Q: Let's work through a nanobody design against the DUF465 domain-containing protein from Deltaproteobacteria bacterium, one round of edits at a time. The target chain is: MSNWYNWEKELMERLAKEDEHFAELVKGHQALEEQLSRLSSQPYLRSEEEAEMRRLKREKLKLRDQIEEILRIRKNVVLPT
The starting nanobody is: QVQLVESGGGLVQAGGSLRLSCGASGTIDVILSMGWYRQASGKQRELVASIDLVGNPNYADSVKGRFTISRDNAKNTVYLQMNSLKPEDTAVYYCKAPIFSEGIAQSYWGQGTQVTVSS

Computed backbone of the complex, before any changes:
């Protein structure tokens, strides 16, 4: 489950309207979270499903890091204080 | 750099089938989604089908039930199986993928492949 503060969610929503590429990052991160949640809720995983779960976790981390970096850079441009 | 290369287009009679492929190569960290667009002569480019990074497909209404999109993550390849083809499906088909590479997410397009459906 994604762990974003409200101000981050608001910034993500604004940036996704402005930037198609950022919207795809956020959409991709959410899709990964949902699939990981489905896999992790199962009592038994086949070895292929375990490998897929590890791959998805790595991809989710990559997307999360990029989203956070964009939020850090864009915070002062989009939401001036 | 990243490249998308389409293949599988051609001439086919109405009611026939074709399978398009699109392979992504280059420095790729994550392919966020992959999709097919088409542009008939004199018309705007339109979405045909897309598939997200976990395999959820989306289809234009005009192709539902006839076309199937699938994705092979190990090969960074997307396929479009086109069945029950109609003359209205005649167009140049383009592969598109928003790809995260070297810290940047960008959309990439292939060069297009012609599909011609004769009546």
């Amino acid at each position: 489950m994604s762990n974003w503060y409200n101000w981050e969610k608001e910034l993500m929503e604004r940036l996704a309207k402005e930037d198609e590429h950022f919207a795809e990052l956020v959409k991709g991160h959410q899709a990964l979270e949902e699939q990981l949640s489905r896999l992790s809720s199962q009592p038994y995983l086949r070895s292929e499903e375990e490998a897929e779960m590890r791959r998805l976790k790595r991809e989710k981390l990559k997307l999360r890091d990029q989203i956070e970096e964009i939020l850090r850079i864009r915070k002062n441009v989009v939401l001036p204080t | 750099q990243v490249q998308l290369v389409e293949s599988g287009g051609g001439l086919v009679q109405a009611g026939g089938s074709l399978r398009l492929s699109c392979g992504a190569s280059g420095t790729i960290d994550v392919i966020l989604s992959m999709g097919w667009y088409r542009q008939a002569s004199g018309k705007q480019r339109e979405l045909v089908a897309s598939i997200d990074l976990v395999g959820n497909p989306n289809y234009a209404d005009s192709v539902k039930g006839r076309f199937t999109i699938s994705r092979d993550n190990a090969k960074n390849t997307v396929y479009l199986q086109m069945n029950s083809l109609k003359p209205e499906d005649t167009a140049v088909y383009y592969c598109k993928a928003p790809i995260f590479s070297e810290g940047i997410a960008q959309s990439y397009w292939g060069q297009g492949t012609q599909v011609t459906v004769s009546s």
Where on the target does the nanobody sit, and with what?

A: It sits on a helical surface formed by two stretches of the target, E20 to R38 and R55 to Q66. Leucines and small residues (L25, G28, A31, L32, L56, L63) lie among many charged ones, notably the acids E20, E24, E34 and E59. In the nanobody, CDR1 offers V30 and L32, CDR2 offers L53 and V54, and CDR3 offers K96, P98, F100, G103 and A105. Residues are counted straight along each chain, not by an antibody scheme. All structures and binding effects discussed here are computer predictions; nothing has been measured.

Q: The first variant pairs V30->D in CDR1 with F100->S in CDR3. In the start, V30 packs against the target's K62 and L63, and F100 against its Q66. How does it rank?

A: About level with the start, which stays the best design so far. D30 keeps its contact with K62 but puts a negative charge near the target's E59, while S100 hardly reaches Q66. Elsewhere, the nanobody's S33 gains a hydrogen bond to E24. That gain may offset the losses, though the pair can't be separated.

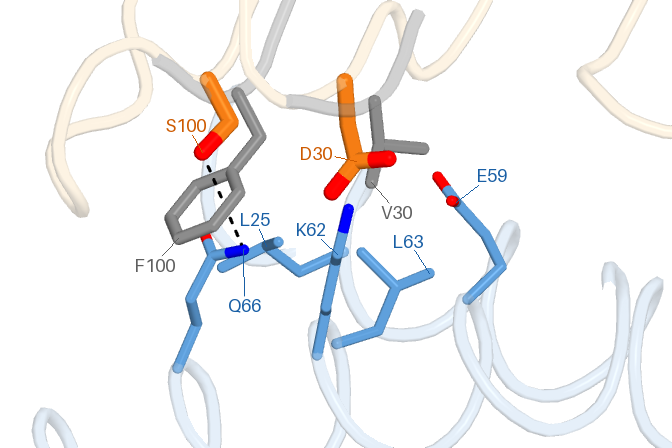
V30->D and F100->S, with the target's L25, E59, K62, L63 and Q66; the old side chains are gray, the new ones orange and the target's residues blue. Each close-up shows one of several predicted models, with close polar atoms joined by dashes; only those that persist from model to model count as bonds in the text.

Q: Next, D29->T in CDR1 comes together with L53->R in CDR2. D29 only grazes the target's K62, and L53 rests on G28 and L32. What happens?

A: This variant ranks lower than the start, so neither edit is kept. The model finds no placement it can trust, which leaves no new contacts to read. One plausible reason is that R53 brings a long, charged chain to a spot where a leucine had greasy company, but D29->T changes at the same time and may share the blame.

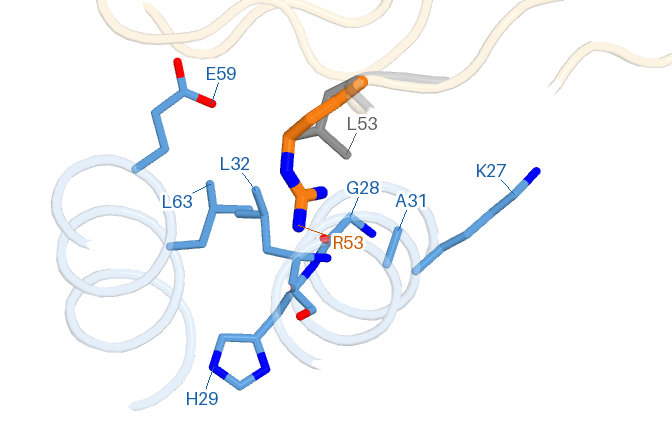
L53->R laid onto the earlier pose, near the target's G28, A31 and L32.

Q: Now K96->A, alone, in CDR3. K96 forms a salt bridge with the target's E20. What does alanine do?

A: It is expected to hurt: the variant ranks below the start and is dropped. Again the predicted pose is unreliable. Alanine has no charge to offer E20, so the lost salt bridge is a likely contributor.

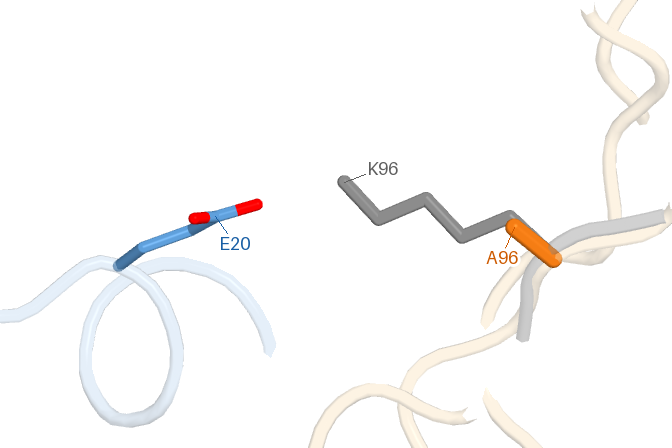
K96->A laid onto the earlier pose, beside the target's E20.

Q: Then D29->S, also alone. This is the CDR1 position that only grazes K62. How does serine compare?

A: It outperforms the start in silico, and S29 is carried forward. The backbone at S29 now hydrogen-bonds to the target's R55, and the residue packs on E59. The whole pose also shifts: the nanobody's L32 trades E24 and L25 for G28, L53 trades G28 for A31, and V54 adds E34. Since the new hydrogen bond comes from the backbone, the gain may owe more to this resettling than to serine's own side chain.

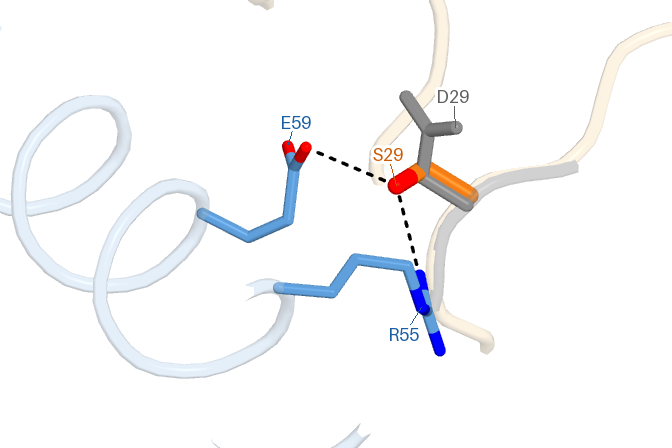
D29->S, with the target's R55 and E59.

Q: With S29 in place, V54->Y is tried in CDR2. V54 now packs on the target's E34 and Q35. What does tyrosine bring?

A: The variant ranks far lower, and V54 stays. No dependable pose emerges, so the contacts can't say why. Tyrosine is much bulkier than valine, and the site may simply lack room for it.

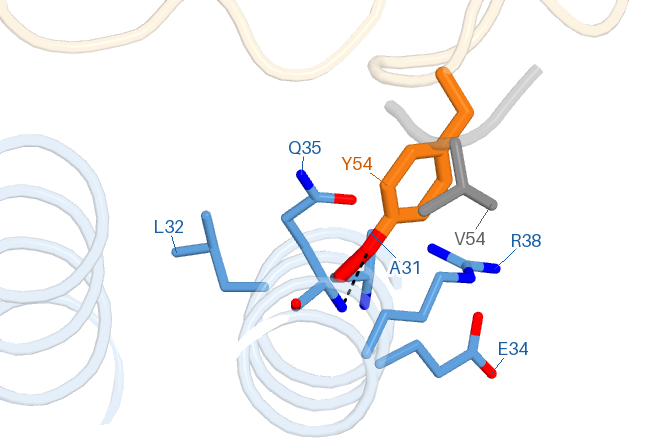
V54->Y, with the target's A31, L32, E34, Q35 and R38.

Q: Back to CDR3 for F100->L. In the shifted pose, F100 packs on the target's E59, K62 and L63. What does leucine do there?

A: It ranks far higher, and L100 joins S29 in the best design so far. Yet L100 keeps only the contact with E59, so a count of neighbors doesn't explain the gain. Perhaps the smaller, non-aromatic side chain lets the loop fit more comfortably.

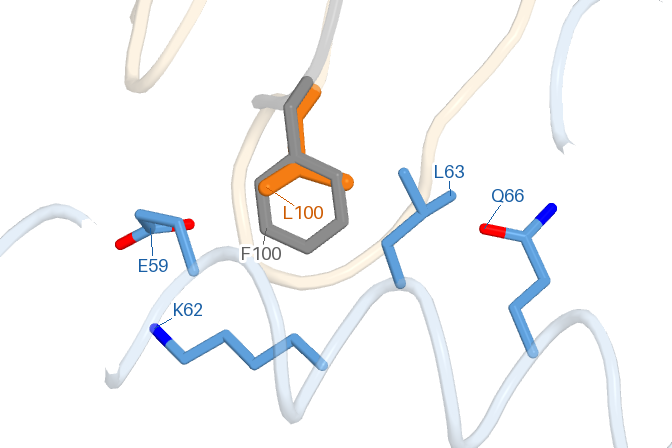
F100->L, with the target's E59, K62, L63 and Q66.

Q: The following variant joins L53->V in CDR2 with I104->H in CDR3. L53 packs on the target's A31 and L32, while I104 only brushes Q66. What is the outcome?

A: The pair underperforms the best design so far in silico and is set aside. V53 still touches A31 and L32, and H104 even packs on Q66, so the listed contacts don't account for the drop. Valine is smaller than leucine and may fill the space less fully, but the effect of H104 can't be ruled out.

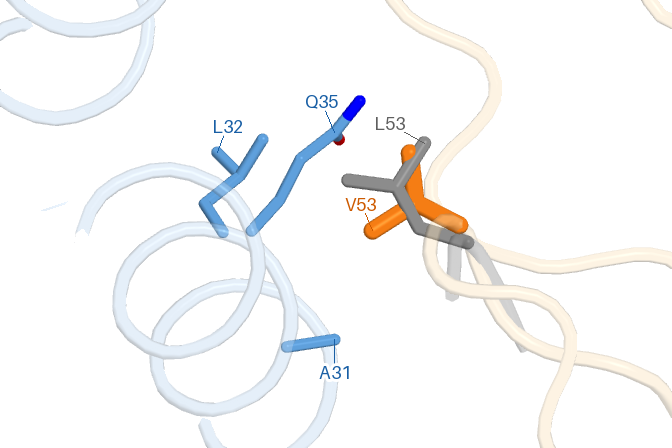
L53->V, with the target's A31, L32 and Q35.

Q: V54->Y comes up again, now with L100 in the background. V54 packs here on the target's E34, Q35 and R38. Does the new setting matter?

A: The variant still ranks far lower, so valine remains. This time a pose can be read: Y54's side chain hydrogen-bonds to the backbone of E34 and packs on E34 and R38, but Q35 is lost. The nanobody's D52 also no longer sits close to E34, which removes a clash of like charges. Despite those apparent benefits the prediction is poor, and tyrosine's bulk remains a reasonable suspect.

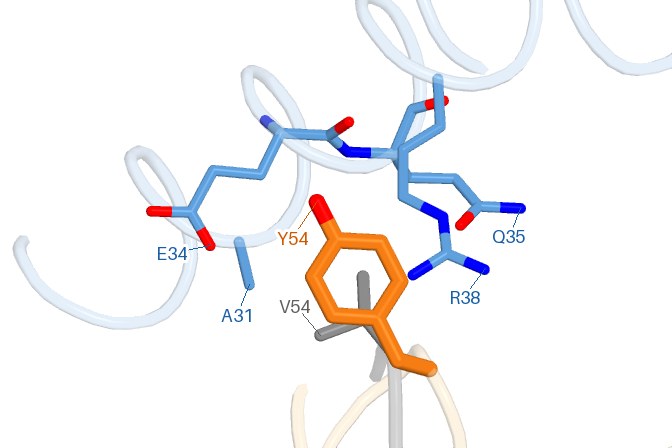
V54->Y on the design carrying L100, with the target's A31, E34, Q35 and R38.

Q: What about L53->M on its own? It replaces one greasy side chain with another, over the target's A31 and L32.

A: Methionine is expected to hurt; the variant ranks lower and L53 is kept. M53 packs on the same two residues, so the contacts offer no explanation. Its more flexible chain may settle less firmly than leucine's.

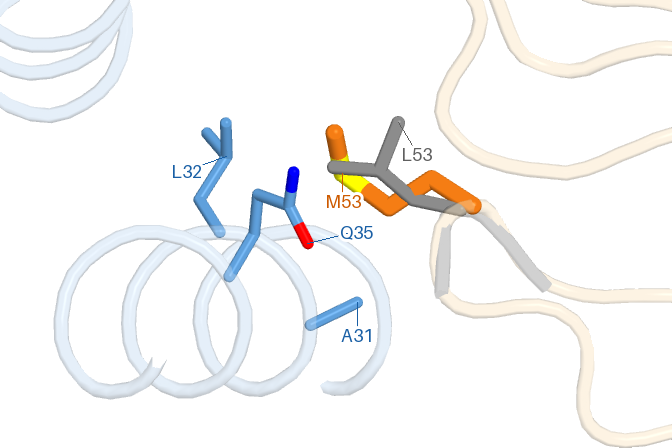
L53->M, with the target's A31, L32 and Q35.

Q: Next is Q106->N in CDR3, a shortening by one carbon that keeps the amide. Q106 lies at the edge, just reaching the target's H21. How does it fare?

A: It ranks about the same, so the best design so far is unchanged. N106 touches H21 as lightly as Q106 did. The neighboring A105 gains a backbone hydrogen bond to H21, with no clear predicted benefit. Such a similar side chain at a marginal contact might well matter little.

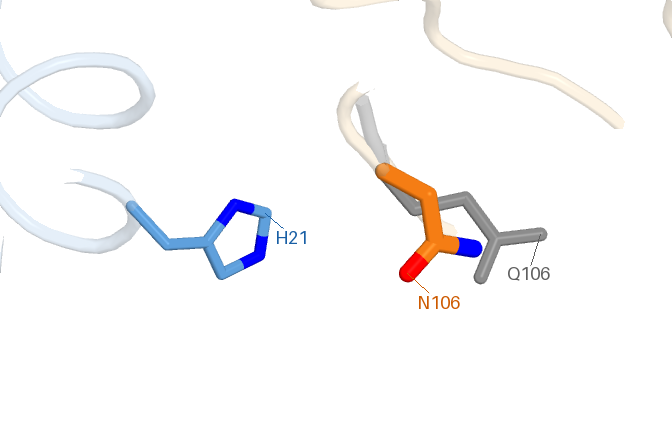
Q106->N, with the target's H21.

Q: S29->D restores the starting residue at position 29, but in the newer design. What happens to the contacts with the target's R55 and E59?

A: Both survive, and the variant ranks level with the best design so far, which keeps S29. D29 does place a negative charge near E59, yet its backbone still hydrogen-bonds to R55. The retained contacts may make up for the repulsion, so serine's earlier advantage seems to depend on the pose around it.

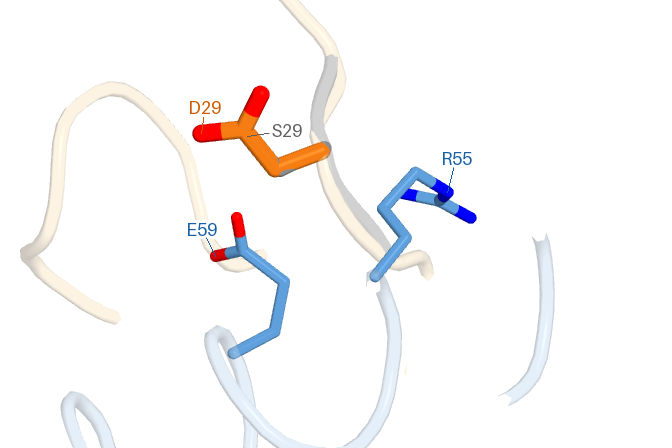
S29->D, with the target's R55 and E59.

Q: Now two edits together: N58->D in CDR2, which has no steady contact with the target, and P98->F in CDR3, where P98 packs on E24. What is predicted?

A: The pair ranks higher, and both D58 and F98 are carried forward. F98 reaches H21 and L25 as well as E24, whereas D58 still has no steady contact. K96 loses its salt bridge with E20 along the way. The larger aromatic surface of F98 is a plausible source of the gain, but neither edit was tested alone.

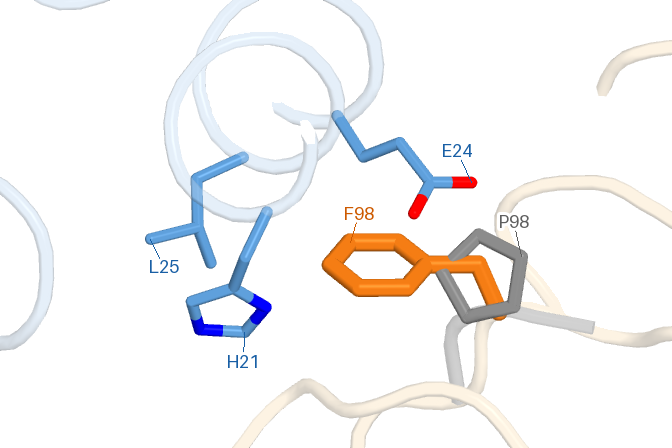
P98->F, with the target's H21, E24 and L25.

Q: In this updated design, V54->Y is tried once more. V54 packs on the target's E34, Q35 and R38, and its backbone hydrogen-bonds to R38. And the result?

A: Tyrosine underperforms again in silico, and V54 stays. Y54 keeps E34 and R38 but loses Q35 and the backbone hydrogen bond. K96 regains its salt bridge with E20, and D52 moves away from E34, yet neither change rescues the ranking. The bulkier side chain probably disturbs a spot that valine suits.

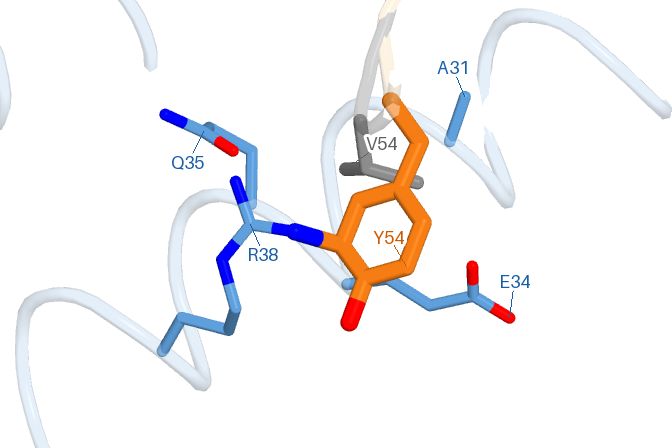
V54->Y on the design carrying F98, with the target's A31, E34, Q35 and R38.

Q: What of L32->V in CDR1? The nanobody's L32 packs on the target's G28, L32 and L63.

A: The variant ranks lower, so leucine is retained. V32 holds on to G28 alone, and a shorter side chain probably covers the greasy patch less well. Polar gains don't compensate: Y37 hydrogen-bonds to E20 and K96 forms a salt bridge with it, while S107 loses its hydrogen bond to E24 and V54 its packing on R38.

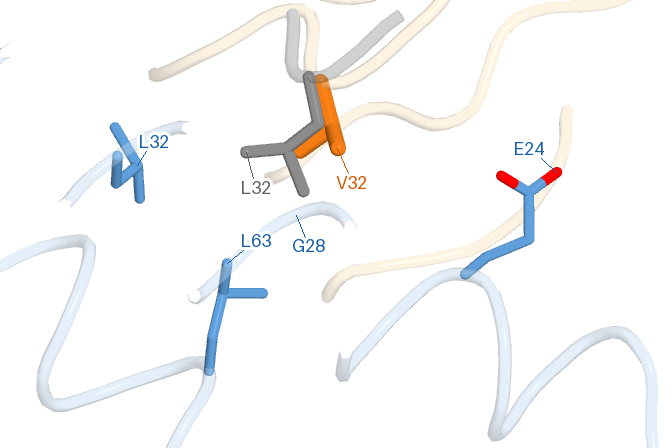
L32->V, with the target's E24, G28, L32 and L63.

Q: D52->N in CDR2 removes a negative charge that sits close to the target's E34. Does that change the prediction?

A: Hardly: the variant ranks about the same, and D52 stays. N52 relieves the like charges and just touches A31, but S107 loses its hydrogen bond to E24. These effects may cancel out.

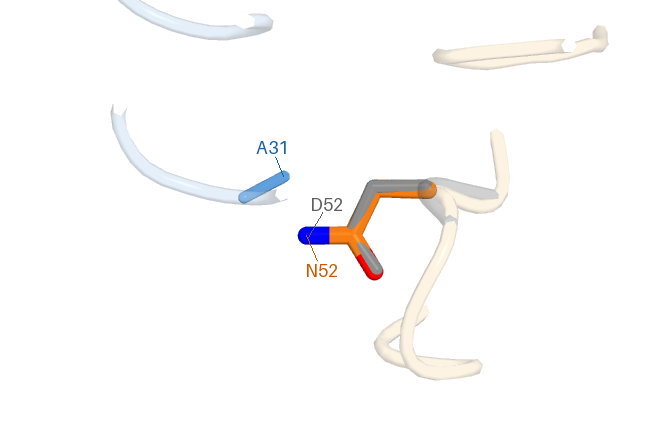
D52->N, with the target's A31.

Q: And V54->Y combined with L100->F, which puts the starting aromatic back in CDR3?

A: The double variant ranks far lower, and both edits are rejected. F100 recovers contacts with K62 and L63 beside E59, and K96 pairs with E20. Against that, Y54 loses Q35 and the backbone hydrogen bond to R38, the nanobody's L32 leaves L63, and L53 leaves Q35. Two larger side chains may strain the fit, though their shares can't be separated.

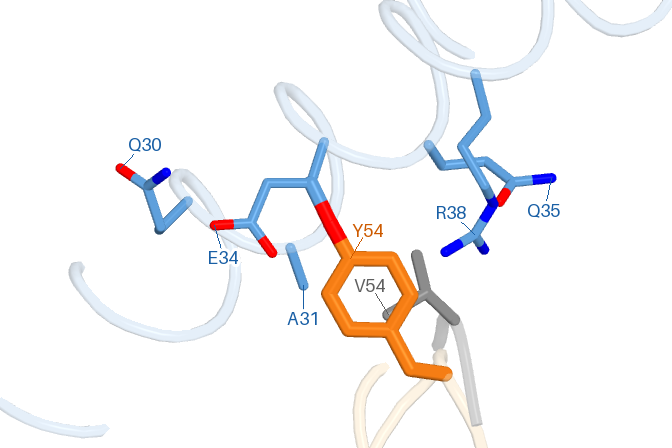
V54->Y from the variant that also carries L100->F, with the target's Q30, A31, E34, Q35 and R38.

Q: So which design comes out on top?

A: The one carrying D29->S, F100->L, N58->D and P98->F. It ranks far higher than the start, and its interface is confidently predicted. Its sequence is: QVQLVESGGGLVQAGGSLRLSCGASGTISVILSMGWYRQASGKQRELVASIDLVGNPDYADSVKGRFTISRDNAKNTVYLQMNSLKPEDTAVYYCKAFILSEGIAQSYWGQGTQVTVSS

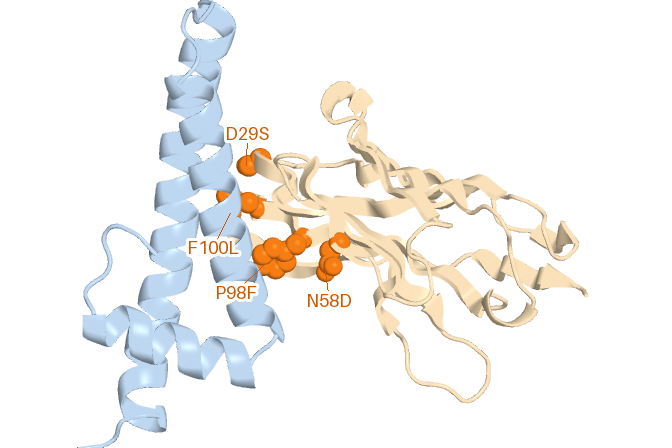
The whole final complex, target in pale blue and nanobody in pale orange, with the side chains that differ from the start shown as orange spheres.

Q: What, then, does this target want from a binder?

A: The predictions favor compact, greasy side chains over the target's G28, A31, L32 and L63. Leucine is preferred at 32, where valine ranks lower, and at 53, where methionine does too. Position 54 wants valine: tyrosine ranks lower in every background tried, even when it gains a hydrogen bond. At 100, beside E59, leucine is favored over phenylalanine, although it makes fewer contacts.

At 98, a broad aromatic over H21, E24 and L25 looks useful, with the caution that it arrived alongside N58->D. The acids E20 and E24 suit a lysine at 96, which pairs with E24 in the final model; losing it was predicted to hurt in the start. Position 29 works through its backbone bond to R55 and tolerates serine or aspartate in the later design.

What to avoid is bulk at 54, trimming at 32, and judging a variant by its number of contacts. Extra negative charge near E59 or E34 brings no predicted benefit, but removing it at 52 brings none either.